# Nanobody substitutions against an anti-sigma factor antagonist

The target is an anti-sigma factor antagonist from Calditrichota, possibly a single domain of the protein.

Target sequence: MREKTVHFVENQKGDVTILSVKGNLAHKEDMDKLNSYVMSVVEKNGPKIILDLKNVSMISSLGIGGIIRAMRLVREKKGDVKLTSVNASVRKVFDITKLNEIIEIHNSSESALEAFALNGPTGG

Starting nanobody, numbered sequentially along the chain: QVQLVESGGGLVQAGGSLRLSCAASGFTSIPPKMAWYRQAPGKEREWVAAIYVAFGETKYADSVKGRFTISRDNAKNTVYLQMNSLKPEDTAVYYCYVASYGHYWGQGTQVTVSA

Computed backbone of the complex, before any changes:
Amino acid sequence: MREKTVHFVENQKGDVTILSVKGNLAHKEDMDKLNSYVMSVVEKNGPKIILDLKNVSMISSLGIGGIIRAMRLVREKKGDVKLTSVNASVRKVFDITKLNEIIEIHNSSESALEAFALNGPTGG
Amino acid sequence: QVQLVESGGGLVQAGGSLRLSCAASGFTSIPPKMAWYRQAPGKEREWVAAIYVAFGETKYADSVKGRFTISRDNAKNTVYLQMNSLKPEDTAVYYCYVASYGHYWGQGTQVTVSA
């Protein structure tokens, strides 16, 4: 029996899609679901994505790779991915792997929304 | 505490060059994005250029492409904006921006380009 599967709750704010991640980002299937969902959102709603990690307690090395892949795909579509609401244990993983030097991380979805509202390369 | 300090602004004749610097301190890691914005009197702040740590990627507003170059020195946490072939339309206060667990802006440096 599979322990659990990651899923997403979508909330649209203007041209920005907030994806609340429900579950952990630990296994290849989780990353495949993440990337597929992100690409469907980009095609449907546009390429400005916030990943809200409030309910994510663990991210594996595969999870880091999946987030980077999602970021690259979205940037190829002239958008960006921003992360929010990262707990202390996940933040340590980001610091060690240096994901925090590659992707913008914000303390809240409001802060990430403000960053997207700035006039820039992604409409940011 | 995080601090951004711009320098290098001034008065220059059209066709001239200036190099702006933005020294960043108080960050615990290299910020993923550093950018320059500018604001002319009576106008909204507009994005000018950005540099990303990922893959060394740089982006420019159409109005400055080919004339401005953004670069960074990661060891000094400093971003630069080399501005060549300056036009009076480039007159503005130039602001440094960093996103790293928040929004950080410098105080700005005035660039004035005379005809």
């Amino acid at each position: 029996m599979r322990e659990k599967t990651v899923h997403f709750v979508e909330n649209q704010k203007g041209d920005v899609t907030i994806l609340s991640v429900k579950g952990n980002l630990a296994h290849k299937e989780d990353m495949d679901k993440l990337n597929s969902y992100v690409m469907s959102v980009v095609e449907k709603n546009g390429p400005k994505i916030i990943l809200d990690l409030k309910n994510v307690s663990m991210i594996s090395s595969l999870g880091i790779g999946g987030i980077i892949r999602a970021m690259r795909l979205v940037r190829e579509k002239k958008g960006d991915v921003k992360l929010t609401s990262v707990n202390a244990s996940v933040r340590k993983v980001f610091d060690i792997t240096k994901l925090n030097e590659i992707i913008e991380i914000h303390n809240s979805s409001e802060s990430a929304l403000e960053a997207f509202a700035l006039n820039g390369p992604t409409g940011g | 505490q995080v601090q951004l300090v711009e320098s290098g602004g001034g008065l220059v004749q059209a066709g001239g060059s200036l190099r702006l610097s933005c020294a960043a301190s108080g960050f615990t890691s290299i910020p993923p994005k550093m950018a320059w914005y500018r604001q002319a009197p009576g106008k909204e702040r507009e994005w000018v250029a950005a540099i990303y740590v990922a893959f060394g990627e740089t982006k420019y507003a159409d109005s400055v492409k080919g004339r401005f170059t953004i670069s960074r020195d990661n060891a000094k946490n400093t971003v630069y904006l080399q501005m060549n072939s300056l036009k009076p339309e480039d007159t503005a206060v130039y602001y440094c921006y960093v996103a790293s667990y928040g929004h950080y802006w410098g105080q700005g440096t005035q660039v004035t380009v005379s005809a």

All structures and binding changes here come from computational prediction, and none has been measured.

## Round 1: K59→M

What happens when K59, in CDR2 of the binder, becomes methionine?

Result: Predicted binding is about the same. K59 rests against target P121, and methionine keeps that contact while also reaching T122. Neither the lost charge nor the added contact seems to count for much at the target's C-terminal tail. The starting design remains the baseline, which changes only when a substitution improves the prediction.

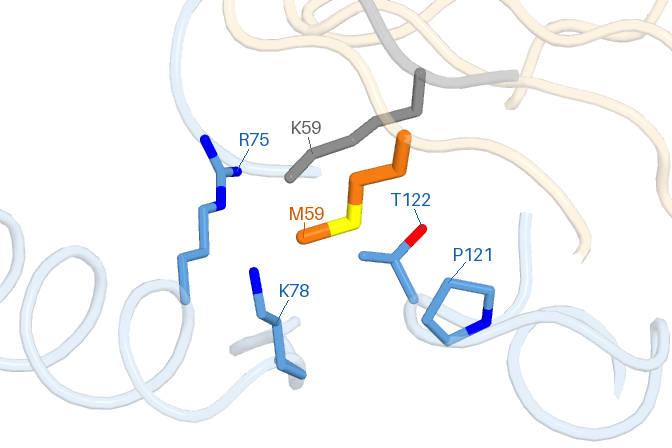
K59→M with target R75, K78, P121 and T122, showing the old side chain in gray, the new one in orange and target residues in blue. In every panel, a dashed line is a polar contact in that particular model; some don't hold up in repeat predictions, and the text doesn't count them.

## Round 2: K59→Y

How does tyrosine fare at the same binder position?

Result: The calculation has no real preference. Y59 lies against target P121 as lysine does. Elsewhere, binder K33 and Y37 pick up contacts with target G124, including a hydrogen bond from Y37 to its backbone, without a net benefit. Position 59 appears tolerant, and the baseline keeps K59.

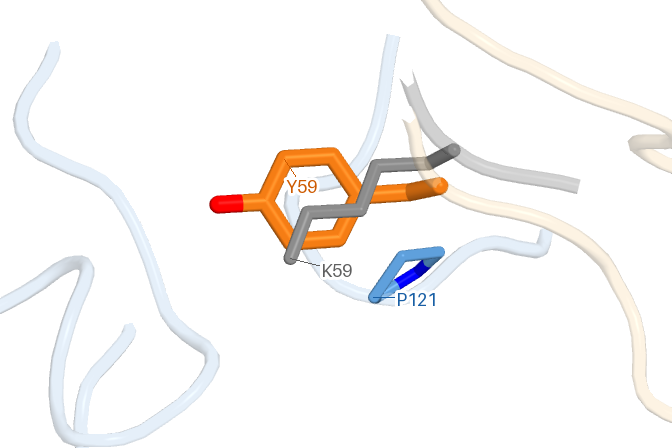
K59→Y with target P121.

## Round 3: I30→T

What is the effect of replacing the binder's I30, in CDR1, with the smaller, polar threonine?

Result: Predicted affinity holds steady. Both residues touch target E101, and T30 adds a hydrogen bond to it through the backbone, while binder A54 loses contact with target I102. The hydrophobic bulk of isoleucine seems dispensable beside this glutamate, but threonine offers no advantage and is not kept.

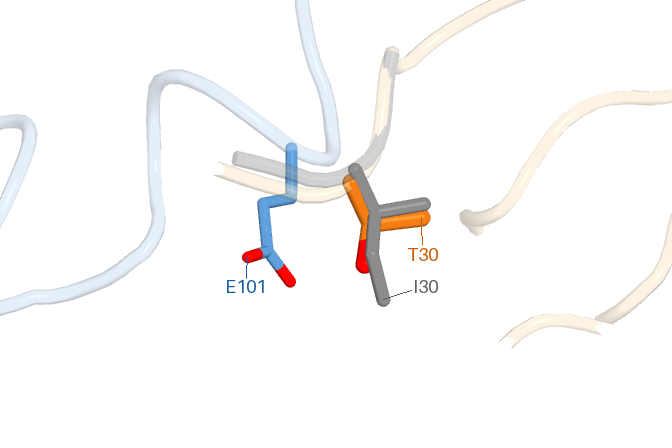
I30→T with target E101.

## Round 4: Y101→R

How does the design respond when binder Y101, in CDR3, becomes arginine?

Result: It comes out behind in the prediction. Y101 sits against target R91, N100 and I105, and forms a backbone-to-backbone hydrogen bond with I105. Arginine retains only the R91 contact, placing one positive charge beside another, and binder A99 loses touch with target E104. Repulsion and the lost backbone pairing are both plausible causes. Y101 stays.

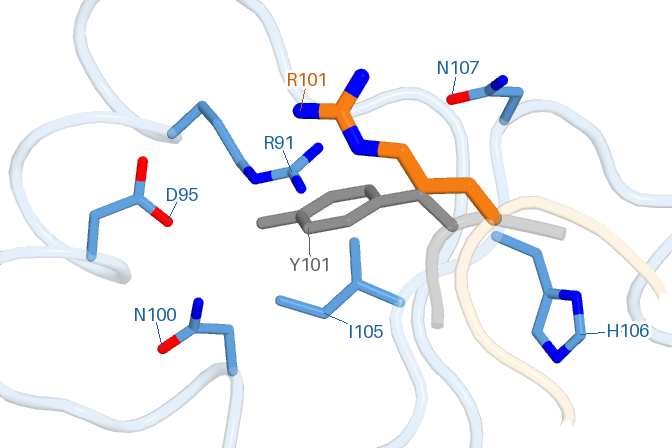
Y101→R with target R91, N100 and I105 among the residues drawn.

## Round 5: H103→Y

What follows from exchanging binder H103, also in CDR3, for tyrosine?

Result: Predicted binding is weaker. H103 nestles against S111, E114 and A115 on a target helix, hydrogen bonding to both the side chain and backbone of S111. Tyrosine still touches S111, reaches target H106 and bonds to E114, but gives up the S111 hydrogen bonds and the A115 contact. The compact histidine ring probably fits the polar groups here better, and it is retained.

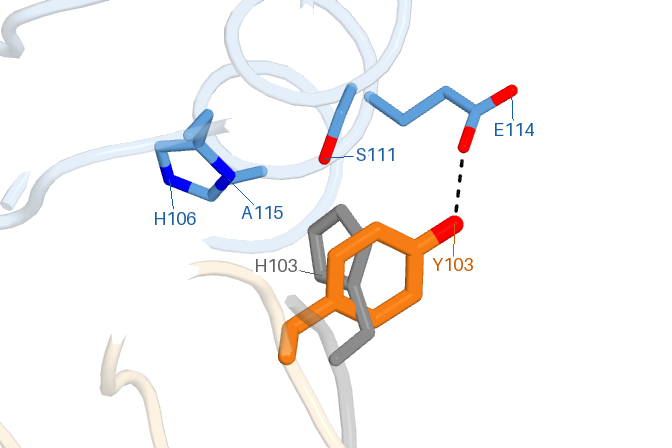
H103→Y with target H106, S111, E114 and A115.

## Round 6: Y97→I

What does isoleucine do in place of Y97, at the base of the binder's CDR3?

Result: Predicted affinity decreases. Y97 leans on target L118, whereas isoleucine makes no lasting contact with the target. Binder H103 also loses its hydrogen bonds to target S111. Hydrophobicity alone seems insufficient: the longer aromatic side chain may be needed to reach L118 and keep CDR3 seated on this helix. The baseline keeps Y97.

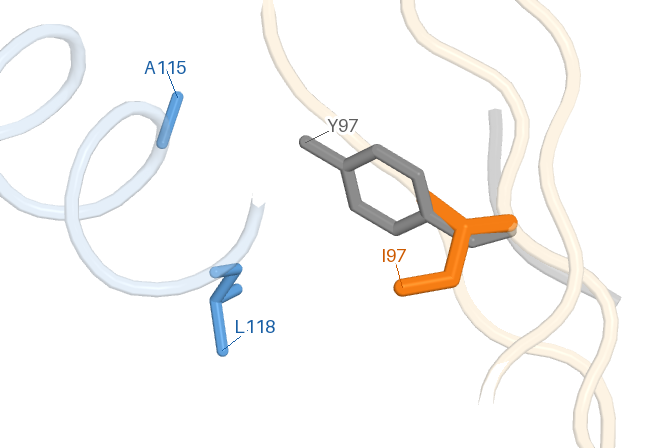
Y97→I with target A115 and L118.

## Round 7: F55→Y

What comes of adding a hydroxyl to F55, in the binder's CDR2?

Result: The variant finishes level with the baseline in the prediction. F55 contacts target M71 and R72, while tyrosine settles against target I102 instead. The ring apparently can exchange one neighbouring surface for another at little cost. F55 is left in place.

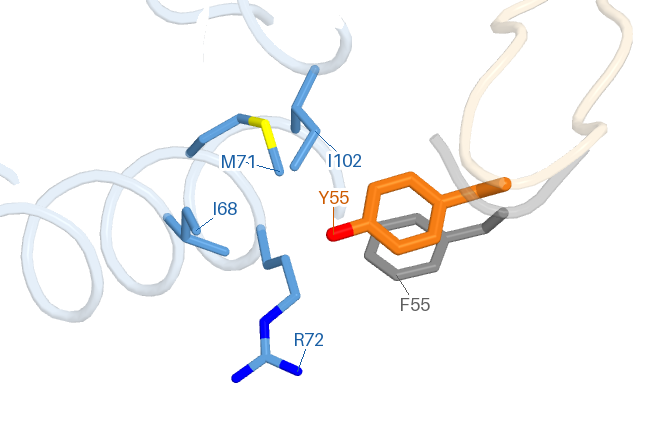
F55→Y with target I68, M71, R72 and I102.

## Round 8: F55→V

And if binder F55 is shortened to valine?

Result: Predicted binding is essentially unchanged. Valine loses target M71 and R72 and finds no steady partner, and binder A54 comes away from target I102. Together with the tyrosine result, this suggests that position 55 contributes little, since a visible contact need not be an important one. The baseline is still the starting design.

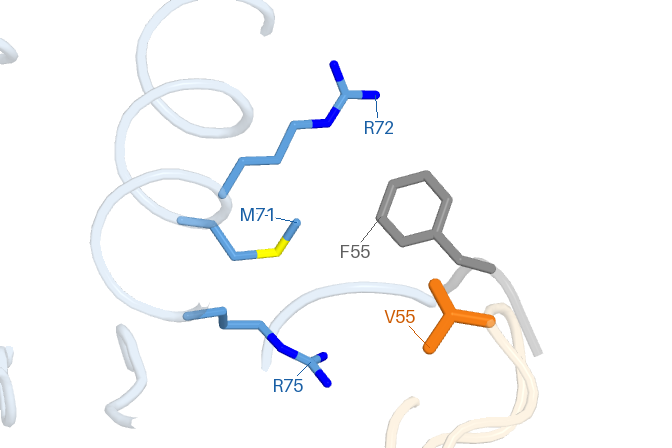
F55→V with target M71, R72 and R75.

## Round 9: A50→Y

What happens when A50, in the binder's CDR2, grows into tyrosine?

Result: The substitution is favored by the calculation. Alanine has no steady contact with the target, and tyrosine only grazes target N119 and T122. More changes around it: binder Y37 gains a hydrogen bond to target N119 and binder Y52 gains one to target D80, while binder W47 lets go of target G120 and P121. The benefit may therefore be indirect, with the large ring helping its neighbours and the target's tail into a better arrangement. Y50 enters the baseline.

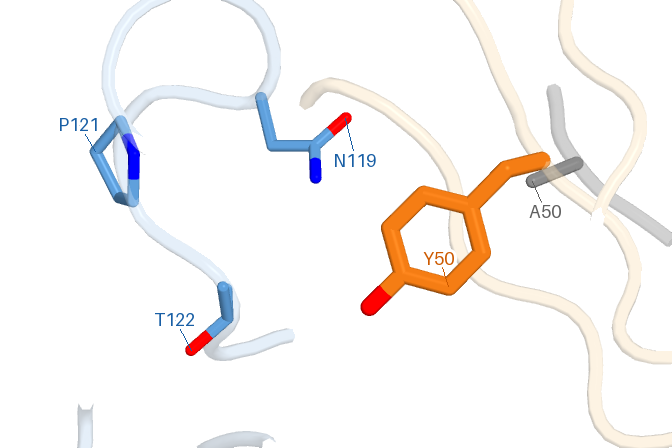
A50→Y with target N119, P121 and T122.

## Round 10: I30→R

How does arginine compare with isoleucine at binder position 30?

Result: Predicted affinity increases. Arginine lies against target E101 just as isoleucine does, with no salt bridge evident in this model, so the contacts alone do not explain the gain. A positive charge near the glutamate is a reasonable guess, and would fit the lack of improvement with neutral threonine. The baseline now carries R30 and Y50.

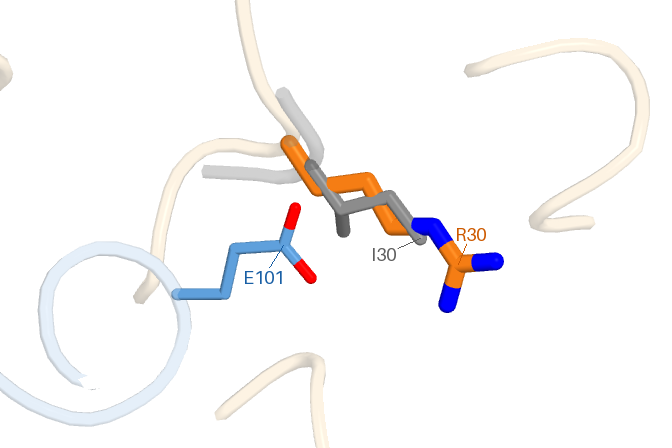
I30→R with target E101.

## Round 11: S100→L

What is the outcome when S100, in the binder's CDR3, becomes leucine?

Result: Predicted binding weakens. Serine only brushes target I105, and the larger leucine manages no more than glancing contact with I105 and target N100. The contacts give no clear cause, though a nonpolar side chain may be a poor partner for the polar groups on this stretch of the target. Leucine is dropped.

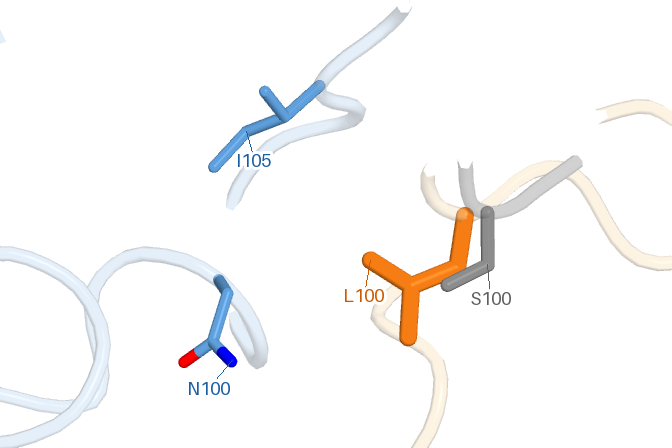
S100→L with target N100 and I105.

## Round 12: P32→K

How does the binder fare with lysine in place of P32 in CDR1?

Result: It comes out far behind in the prediction. P32 fits against target E101, I102, I103 and E104. With lysine, the complex cannot be modelled reliably, so its contacts are unknown. A compact, rigid proline probably both shapes CDR1 and suits a close fit that a long, charged side chain disrupts, even with glutamates nearby. P32 is preserved.

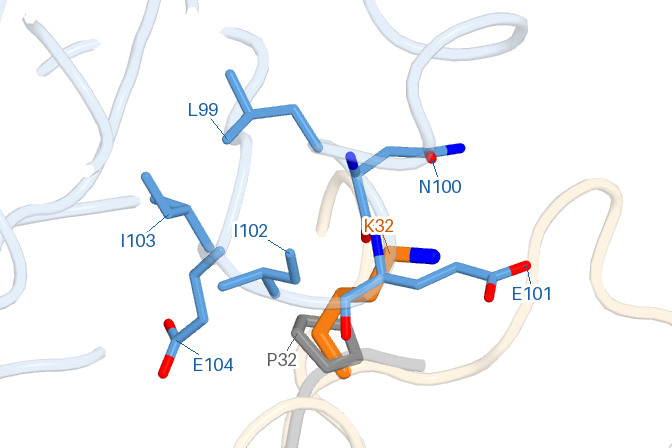
P32→K laid onto the baseline's pose, with target residues L99 through E104.

## Round 13: K33→R

What does swapping the binder's K33, in CDR1, for arginine do?

Result: The calculation disfavors it. Both side chains form a salt bridge with target E104 while sitting near the like charge of target K82. Arginine also touches target G124, and binder R30 gains a salt bridge to target E101, but binder W47 loses target T122 and binder Y50 loses G124. The bulkier charged group may unsettle the target's tail, although these mixed changes leave the cause uncertain. K33 remains.

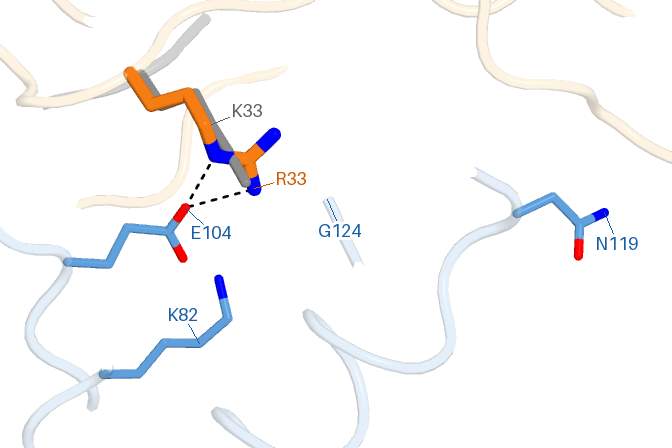
K33→R with target K82, E104, N119 and G124.

## Round 14: Y52→M

What is the effect of methionine at Y52, in the binder's CDR2?

Result: Predicted affinity falls. Y52 rests against target R75 and D80 and hydrogen bonds to D80. Methionine cannot donate that bond and makes only faint contact with target R75 and I102, while binder Y50 loses target G124. Tyrosine likely suits this charged patch because it offers both a flat surface and a hydroxyl. The baseline keeps it.

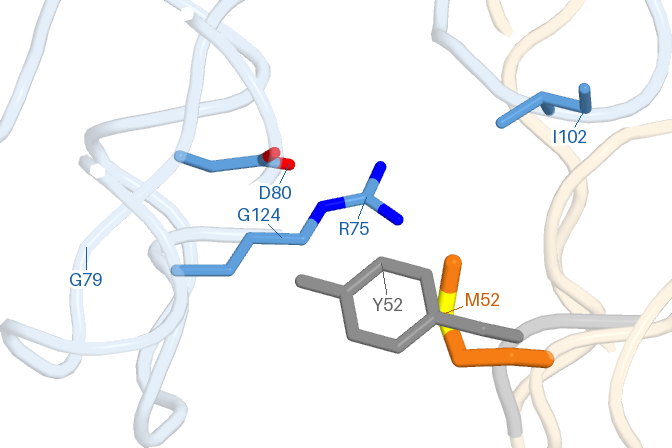
Y52→M with target R75, D80, I102 and G124 among the residues drawn.

## Round 15: Y50→S

What happens when binder Y50 becomes serine?

Result: The variant falls behind the baseline in the prediction. In the baseline, Y50 contacts target N119 and G124, but serine has no stable partner on the target. Binder Y52 loses its hydrogen bond to target D80, while binder A54 regains target I102. That bond is missing with both alanine and serine at position 50, which suggests that the ring supports it and a hydroxyl alone cannot. Y50 stays.

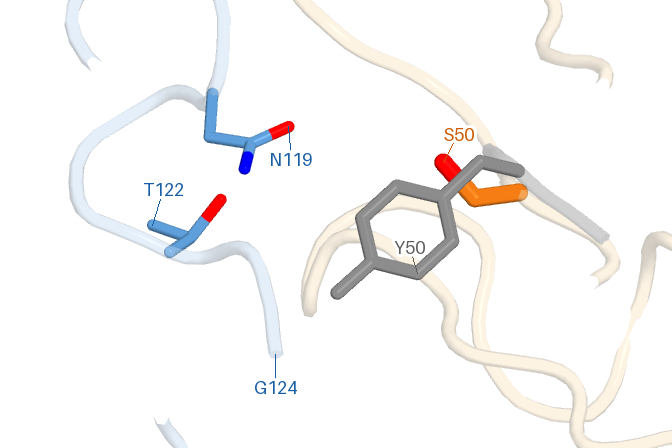
Y50→S with target N119, T122 and G124.

## Round 16: S100→Q

How does glutamine perform at binder position 100?

Result: Predicted binding is stronger. Where serine just skims target I105, glutamine hydrogen bonds to the backbone of target N100, I103 and I105 and lies against E104 and I105. Binder R30 also gains a salt bridge with target E101, while binder Y101 loses a backbone hydrogen bond to target N107. Glutamine's amide can both donate and accept hydrogen bonds, so it plausibly satisfies backbone groups that serine is too short to reach and leucine cannot pair with. Q100 joins the baseline.

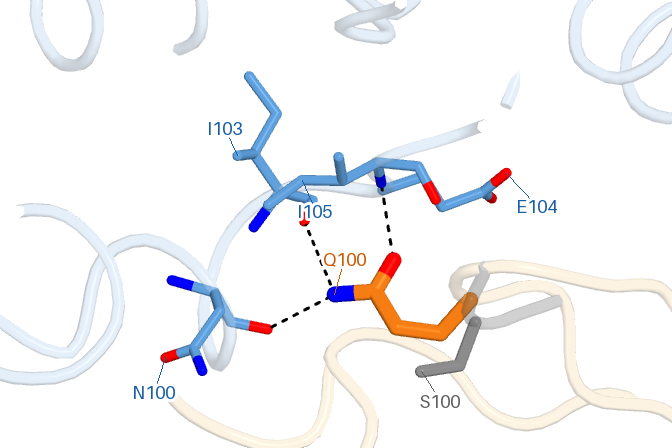
S100→Q with target N100, I103, E104 and I105.

## The resulting design

The best design combines I30→R, A50→Y and S100→Q. It comes out far ahead of the starting nanobody in the prediction, and its interface is modelled with confidence.

Final sequence: QVQLVESGGGLVQAGGSLRLSCAASGFTSRPPKMAWYRQAPGKEREWVAYIYVAFGETKYADSVKGRFTISRDNAKNTVYLQMNSLKPEDTAVYYCYVAQYGHYWGQGTQVTVSA

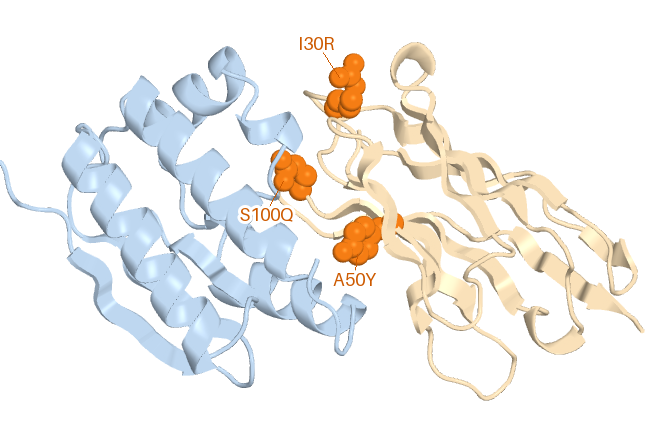
The whole final complex, with the target in pale blue, the binder in pale orange and the side chains that differ from the start as orange spheres.

## What this target wants from a binder

The predictions favor close, largely polar recognition of the target stretch from N100 to I105. On the binder, that means a compact proline at 32, an amide that reaches the target backbone at 100, and tyrosine at 101 to pair with target I105 and lie beside R91. They also favor binder R30 next to target E101, and binder K33 facing target E104.

Along the target helix running from S111 to N119, the calculation prefers binder H103 for hydrogen bonding and Y97 for reaching L118, which framework residues Y37 and W105 also contact. In CDR2 it prefers tyrosine at both 50 and 52, the first apparently supporting the second's bond to target D80. Binder positions 55 and 59 seem indifferent to the substitutions tried.

The predictions argue most strongly against lysine at binder position 32. They also disfavor arginine at 101 beside target R91, leucine at 100, bulkier replacements for K33 and H103, and the non-aromatic side chains tried at 50, 52 and 97.